Ranking minibinder variants against ribonuclease VapC

The target was ribonuclease VapC: MILADTSVWIDHFRQVDAELRTIIEHDRLLCHPAVVGELALGSLRDRERVITFLAAQRQAFVATHDEVMTMIDRHGIFSMGIGYTDAHLLASILLDRRAALWTKDKRLQAAAEKAGASLHKPAHPRN

The starting minibinder was: MSKLELLKELRDDLFDAPNEVFKEIAEELQEEFPDDFEDFYEEYQNDPKVSEEDKEDFKENGNQGQVLLIRYLVKKYKKEEEQ

Predicted complex (target, then binder):
């Protein structure tokens, strides 16, 4: 299962990502409510349809605030330039080890590596 | 070590993963909290919202189910220590 962050979805809406389409078609996509919330605050084409689609996908297991705080302290993933939503995604991966995080944010990739959270390696990374 | 202190350590250990850590946590939960473990396990195995993969993983790879059980037990023993 692949958890795509906000950066992956934003790029996909600008130009269809063939790998993300394949992940969706093979029922390997996980959606996190915090990512859906961030997308909902943005400018979406066909907003209602996109939000309905994402809400219908398999949802990631969501950590509590206290669990996120424990993870931050235990792995020392503060002062790395990641946000609270990013920390929630990492916690979801660490509490469901069959999932891997897909992000284009280098700082979130570094935090994932430090925390031992699995990263999805796309076949054709974009610069 | 109190039961609450043990549960907090098990909760923190969930973030250290590899899969054998989850198995060790499940074994310790079953040993230290046998009645709660059995009651939760039966409810979890019969929950139609739980996938067959998650049901199979509970004792071996224990992901969401163990987290949910630990959350419940922390609340239970926190209340008992406050009385």
């Amino acid at each position: 299962m692949i958890l795509a962050d906000t950066s992956v979805w934003i790029d996909h809406f600008r130009q269809v990502d063939a790998e993300l389409r394949t992940i969706i078609e093979h029922d390997r996509l996980l959606c996190h409510p915090a990512v859906v919330g961030e997308l909902a605050l943005g400018s979406l084409r066909d907003r209602e349809r996109v939000i309905t689609f994402l809400a219908a996908q398999r949802q990631a297991f969501v950590a509590t605030h206290d669990e996120v705080m424990t993870m931050i302290d235990r792995h020392g993933i503060f002062s790395m330039g990641i946000g609270y939503t990013d920390a929630h995604l990492l916690a979801s991966i660490l509490l469901d080890r069959r999932a891997a995080l897909w992000t284009k944010d280098k700082r979130l990739q570094a935090a994932a590596e430090k925390a031992g959270a699995s990263l999805h390696k796309p076949a054709h990374p974009r610069n | 070590m109190s039961k609450l202190e043990l549960l907090k350590e098990l909760r923190d250990d969930l973030f250290d993963a590899p899969n054998e850590v989850f198995k060790e946590i499940a074994e310790e939960l079953q040993e230290e909290f046998p009645d709660d473990f059995e009651d939760f396990y039966e409810e979890y195995q019969n929950d139609p919202k739980v996938s067959e993969e998650d049901k199979e993983d509970f004792k071996e790879n224990g992901n969401q189910g163990q987290v949910l059980l630990i959350r419940y037990l922390v609340k239970k023993y926190k209340k008992e220590e406050e009385q």

All structures and binding effects described here came from computed predictions, not measurements.

1. D12S was expected to weaken the complex with the target severely. In the starting design, D12 on the binder's first helix rested against target T70 and R74 and made a backbone hydrogen bond to R74. The serine variant could not be placed reliably on the target, so there were no new contacts to compare. Serine's weak preference for helices may have played a part.

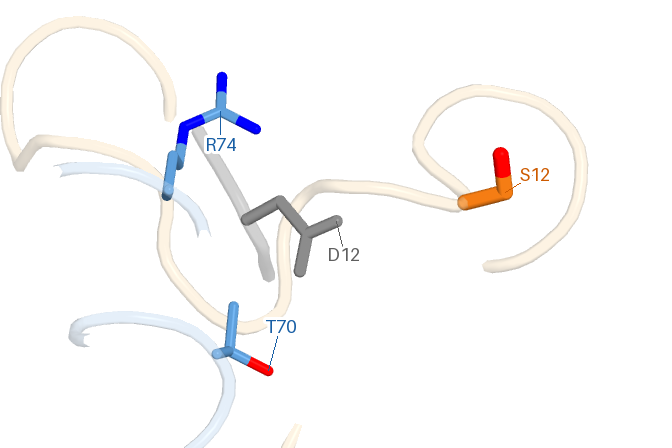
D12S laid onto the earlier design's pose, with the old side chain in gray, the new one in orange, and target T70 and R74 in blue. The close-ups each come from a single predicted structure, whose polar contacts are dashed; a bond that most other predictions lack is treated as absent in the text.

2. With D12A present, the binder's hold on the target was predicted to tighten greatly. Alanine stayed against target R74 but gave up the T70 contact and the backbone hydrogen bond, while binder R71 lost touch with target F61. The gain evidently did not come from adding contacts at this position. A small, nonpolar residue that favors helices may simply have suited the spot better than aspartate or serine. This variant became the running best.

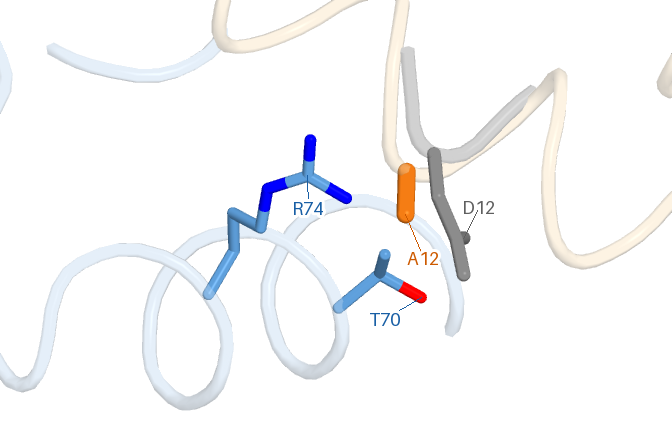
D12A, shown with target T70 and R74.

3. With Q64V, the design ranked alongside the running best in predicted binding. Glutamine on the binder's fifth helix lay against target F61, and valine touched both F61 and D96. Elsewhere, binder E53 and D57 gained contacts with target R98, and binder N63 hydrogen-bonded to the backbone of target L94, but binder L14 came away from target L95. The gains and the loss may have offset each other, and the edit was not kept.

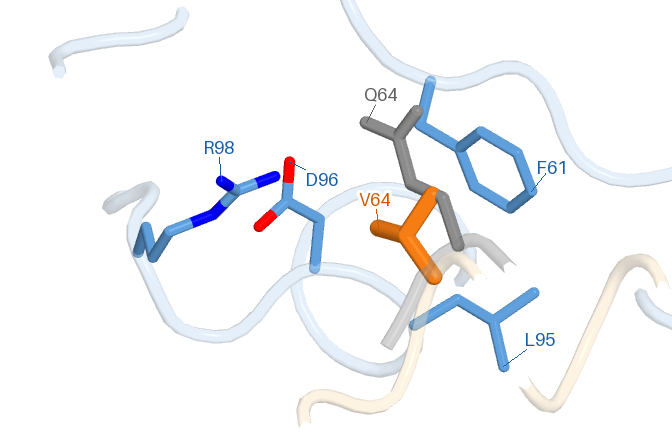
Q64V among target F61, L95, D96 and R98.

4. The short version for D16W: likely much worse binding. D16, on the binder's first helix, leaned on target R74 and formed a salt bridge with it. Tryptophan touched both R74 and H75 of the target but could not pair with the arginine's charge. Binder A12 also lost target R74, and binder R71 lost target T64, although binder D57 and N63 picked up contacts. Trading a charge pair for a bulky ring was a plausible cause, and D16 stayed.

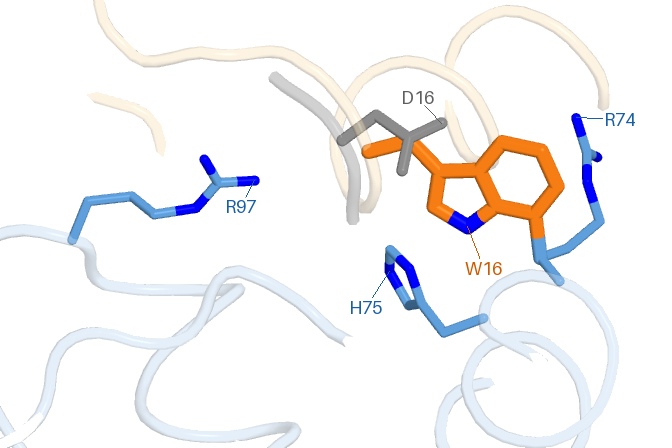
D16W beside target R74, H75 and R97.

5. Against the running best, N63G was predicted to give a better binder. The asparagine, in a binder loop, had only grazed target L95, and glycine made no lasting contact at all. The gains appeared nearby: binder D57 settled against target R98 with a salt bridge, and binder Q64 hydrogen-bonded to target D96. Glycine can adopt backbone angles that other residues find difficult, which may have let its neighbors sit more comfortably. N63G joined D12A in the running best.

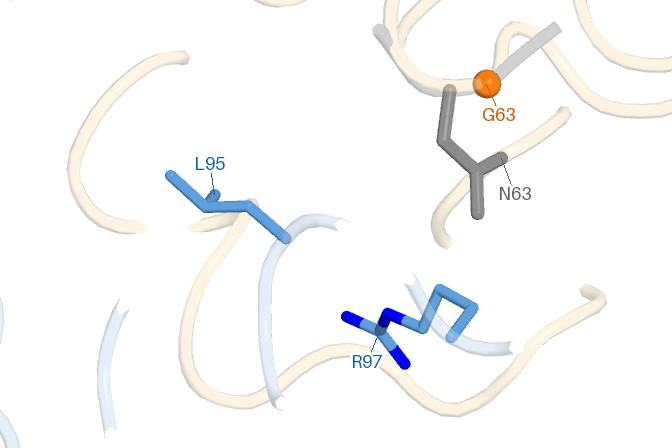
N63G, shown with target L95 and R97.

6. P18Q was expected to leave the strength of the complex about the same. At this binder loop position, proline and glutamine alike only brushed target R97. Binder L14 and A17 lost their backbone hydrogen bonds to that arginine, while binder N19 gained a hydrogen bond and D57 a salt bridge to it. Binder A17 also met target L94. This looked like an even exchange, and proline was retained.

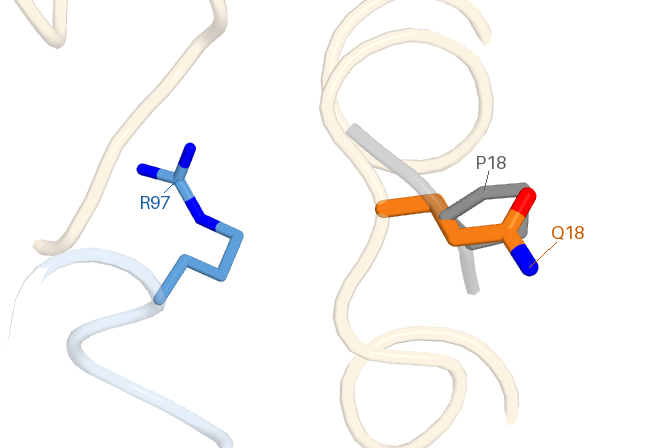
P18Q next to target R97.

7. With Q45M in place, the binder's modelled grip on the target held steady. Position 45 lay on the binder's third helix, where neither glutamine nor methionine made a persistent target contact. A more hydrophobic side chain presumably had little to offer without a target surface to bury itself against. The edit was left out.

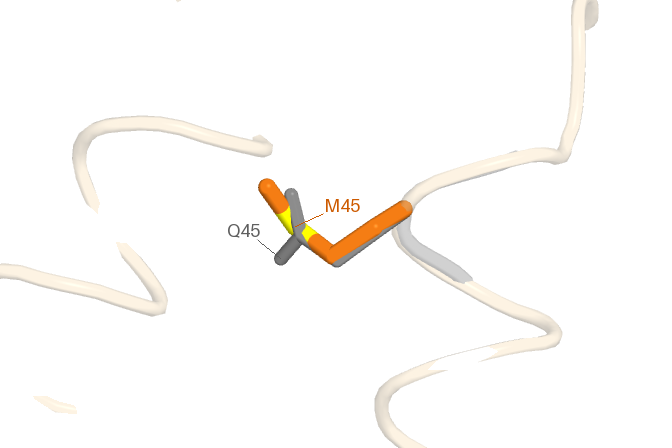
Q45M, with no target residue near enough to draw.

8. With E9N, the design likely bound about as well as the running best. Glutamate on the binder's first helix made only glancing contact with target R74, and the shorter, neutral asparagine had no steady partner. Binder N19 gained a hydrogen bond to target R97, while binder D57 came near the similarly charged target D96. The acid at position 9 seemed too peripheral to matter much, and the running best stood.

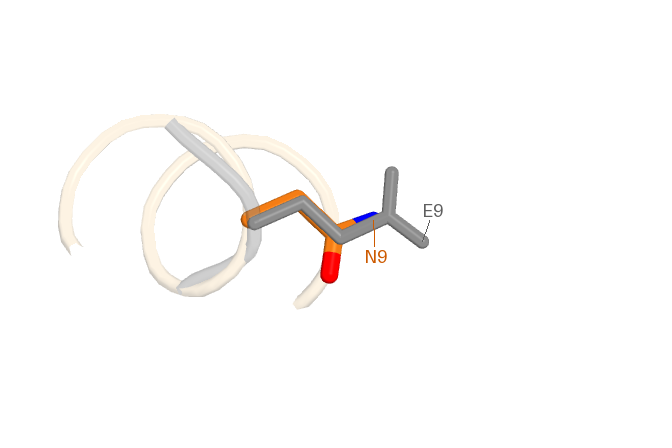
E9N, with no target residue close enough to be shown.

9. For E53W, the prediction in short was worse binding. Glutamate on the binder's fourth helix skimmed target R58 and R98, whereas tryptophan packed against R98. Binder D57 stopped packing on that arginine and gained a salt bridge to target R97, which lost its backbone hydrogen bonds with binder L14 and A17. The ring may have crowded this basic patch while removing a complementary negative charge. The edit was dropped.

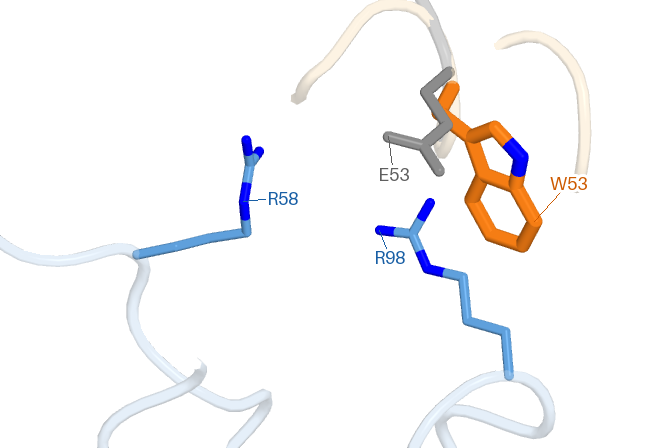
E53W, shown with target R58 and R98.

10. Compared with the running best, A17W was predicted to make a poorer binder. A17, in the loop after the binder's first helix, made a backbone hydrogen bond to target R97. With tryptophan, only a faint contact remained. Even a bond made through the backbone can depend on the side chain, and the large ring probably kept the loop from approaching in the same way. Alanine stayed.

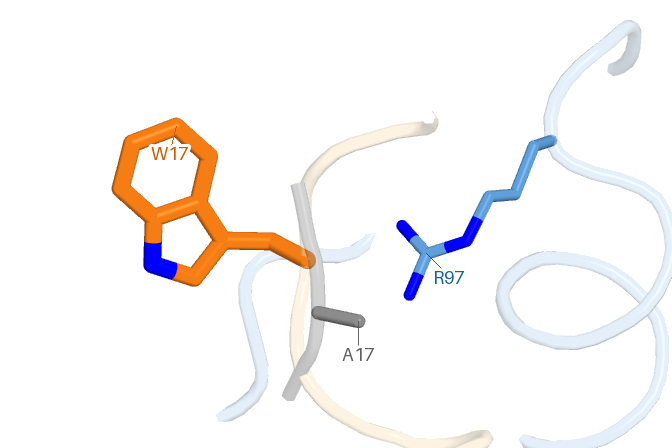
A17W beside target R97.

11. Q64K was expected to leave the complex about as stable as before. Lysine preserved the binder's contact with target F61 and replaced glutamine's hydrogen bond to target D96 with packing, but it put a positive charge near target R98. Binder N19 gained a hydrogen bond to target R97, and binder D57 approached the like charge of target D96. Acidic and basic neighbors may have left lysine with no net advantage. It was not adopted.

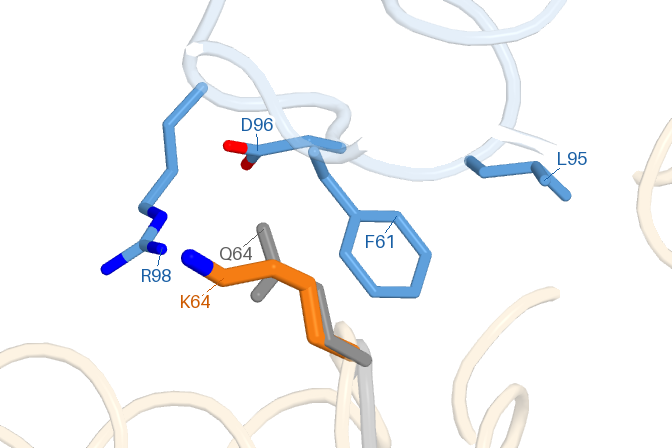
Q64K among target F61, L95, D96 and R98.

12. With F22M present, the binder's hold was predicted to stay much the same. Phenylalanine on the binder's second helix lay against target R97, while methionine found no stable contact. Aromatic rings often pair well with arginine, but this particular pairing appeared dispensable. The running best kept F22.

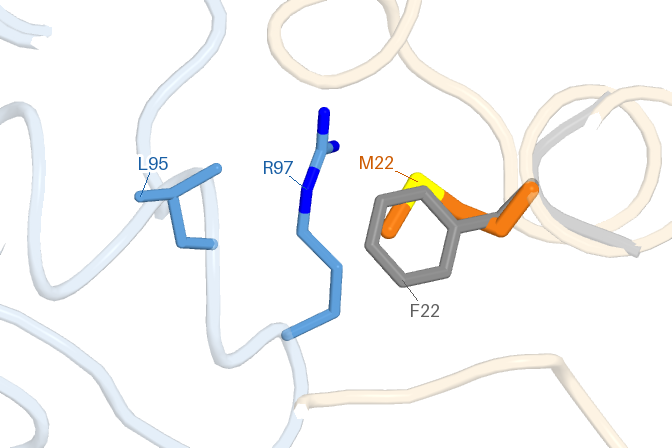
F22M, shown with target L95 and R97.

13. With F22E, the design came out level with the running best in computed binding. Glutamate still rested on target R97 and added a salt bridge to it. However, binder L14 and A17 lost their backbone hydrogen bonds to the same arginine, and binder D57 no longer packed against target R98. The new charge pair may only have paid for what it displaced, and the edit was set aside.

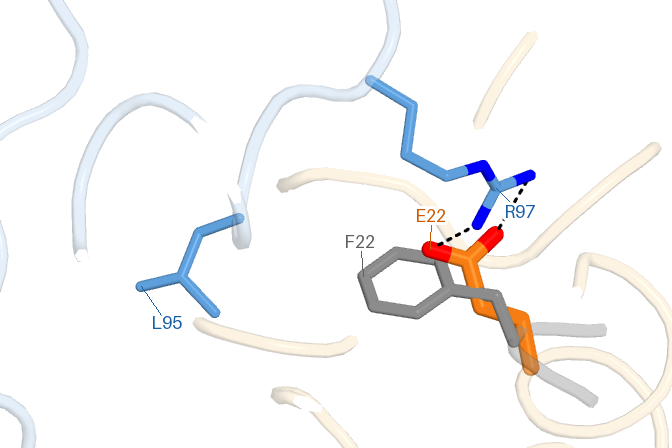
F22E near target L95 and R97.

14. The short version for D54E: likely no real change in binding. Aspartate on the binder's fourth helix formed a salt bridge with target R98, which the longer glutamate failed to maintain. Binder D57 also lost its packing there. Meanwhile, target R97 traded the backbone hydrogen bonds of binder L14 and A17 for a hydrogen bond with binder N19 and a salt bridge with D57. These new pairings may have compensated. D54 was retained.

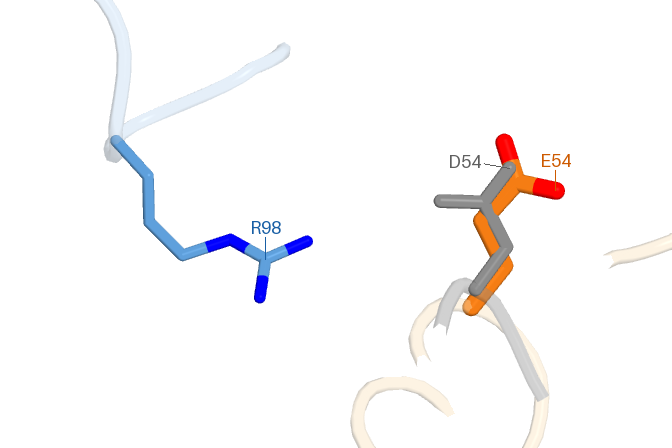
D54E beside target R98.

15. Against the running best, P18A was predicted to weaken binding. Alanine, like proline, made only marginal contact with target R97, so the contacts did not explain the result. Nor was the loss of proline's rigidity a sufficient reason, since glutamine had been tolerated at the same place in the binder's loop. The edit was not carried forward.

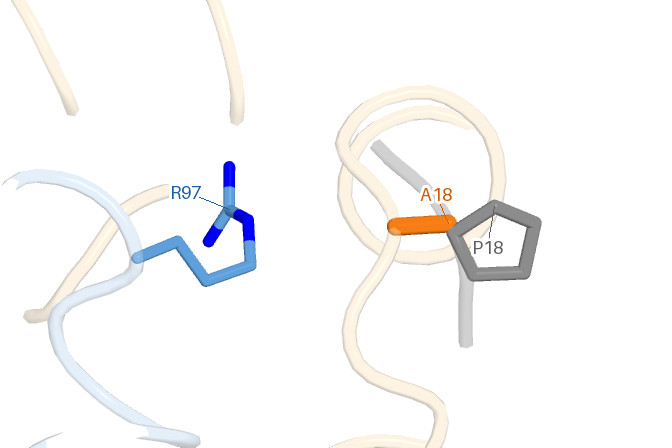
P18A next to target R97.

16. R71N was expected to weaken the complex sharply. From the binder's fifth helix, R71 hydrogen-bonded to the backbone of target V62, lay against target T64 and formed a salt bridge with target E67. The asparagine variant yielded no trustworthy bound arrangement. Short and uncharged, asparagine probably could not span those sites or complement the glutamate as arginine did. R71 stayed.

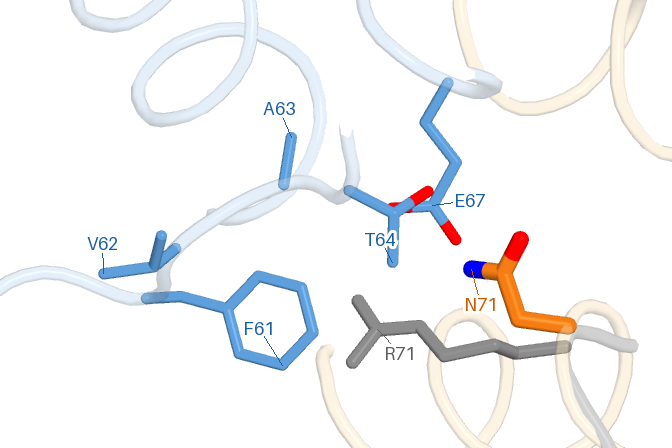
R71N laid onto the earlier design's pose, with target F61, V62, A63, T64 and E67.

17. With F22I in place, the binder's predicted hold loosened greatly. Isoleucine lost phenylalanine's contact with target R97, and the binder shifted on the target. The missing contact alone was an unlikely cause, because methionine had lost it without a penalty. Isoleucine branches right next to the backbone, unlike phenylalanine, methionine or glutamate, and that shape may have disturbed how the binder's second helix sat. The edit was discarded.

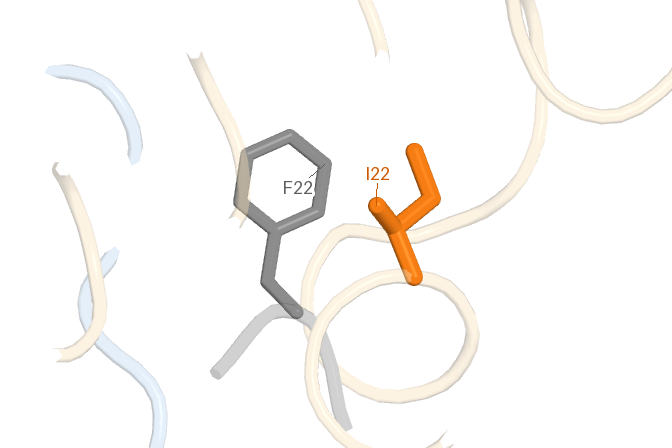
F22I, with the old binder laid onto the new pose and no target residue near enough to draw.

18. With Q64V, now on a background containing N63G, the design ranked above the running best in predicted binding. Valine kept the contact with target F61 and packed against target D96 in place of glutamine's hydrogen bond. Binder N19 gained a hydrogen bond to target R97, although binder D57 drew near the like charge of target D96. The same edit had made little difference in variant 3, where it cost binder L14 its contact with target L95. This time that contact survived, perhaps because the neighboring glycine helped accommodate valine. The variant became the running best.

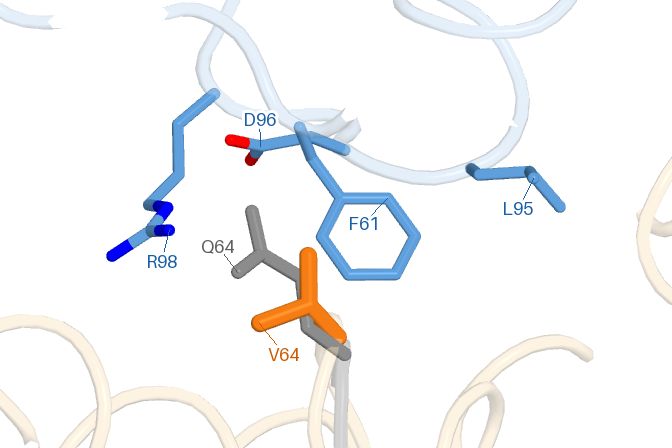
Q64V, shown with target F61, L95, D96 and R98.

19. V64I was expected to leave the strength of the complex essentially unchanged. Isoleucine sat against target F61 and D96 just as valine had. The site apparently had room for an extra carbon but gained nothing from it, so valine stayed.

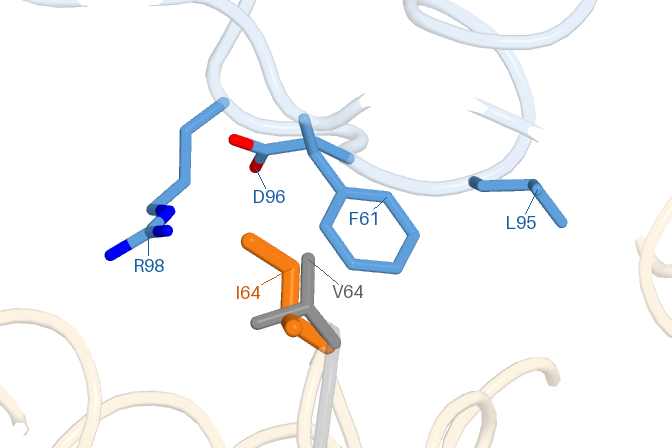
V64I among target F61, L95, D96 and R98.

The best design overall was variant 18, which carried D12A, N63G and Q64V and ranked far above the start in predicted binding. Its interface was modelled with confidence.

Its sequence was: MSKLELLKELRADLFDAPNEVFKEIAEELQEEFPDDFEDFYEEYQNDPKVSEEDKEDFKENGGVGQVLLIRYLVKKYKKEEEQ

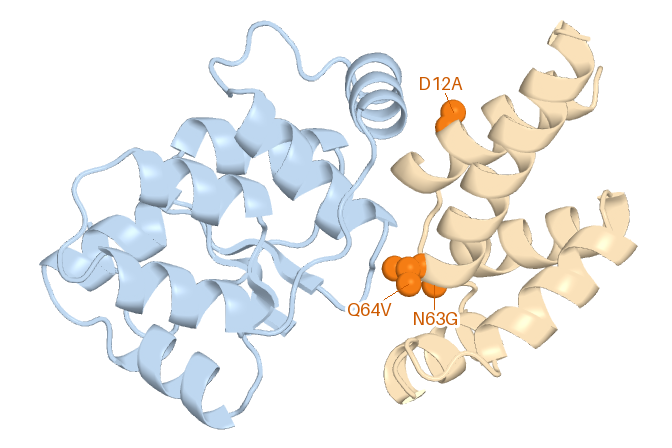
The whole final complex, with the target in pale blue, the binder in pale orange and the side chains that differ from the start as orange spheres.

Taken together, the predictions favored a binder with a hydrophobic center built from its first and fifth helices. Binder F15 nestled among target E67, T70, M71, A91, L94 and L95. Binder L14 and V67 covered target L95, while binder V64, V67 and L68 gathered on target F61. Of these binder positions only 64 was varied, so the case for the others rested on their modelled contacts. Position 64 did best with valine or isoleucine, with glycine before it at 63.

Around that center, the predictions favored complementary charges: a long, basic arginine at binder position 71 for target E67 and the nearby backbone, and an acid at binder position 16 for target R74, which binder D13 also paired with. The acids at binder positions 53, 54 and 57 faced target R98, although the salt bridge from 54 could be lost at little cost. Being near an arginine did not always call for an acid, since binder position 12 did far better with alanine. In the binder loop beside target R97, alanine suited position 17, and proline or glutamine suited 18.

The binder residues to avoid, by these predictions, were tryptophan at 16, 17 or 53, serine at 12, alanine at 18, isoleucine at 22 and asparagine at 71. An added contact was no guarantee of better predicted binding, and an edit's value could depend on the residue next door.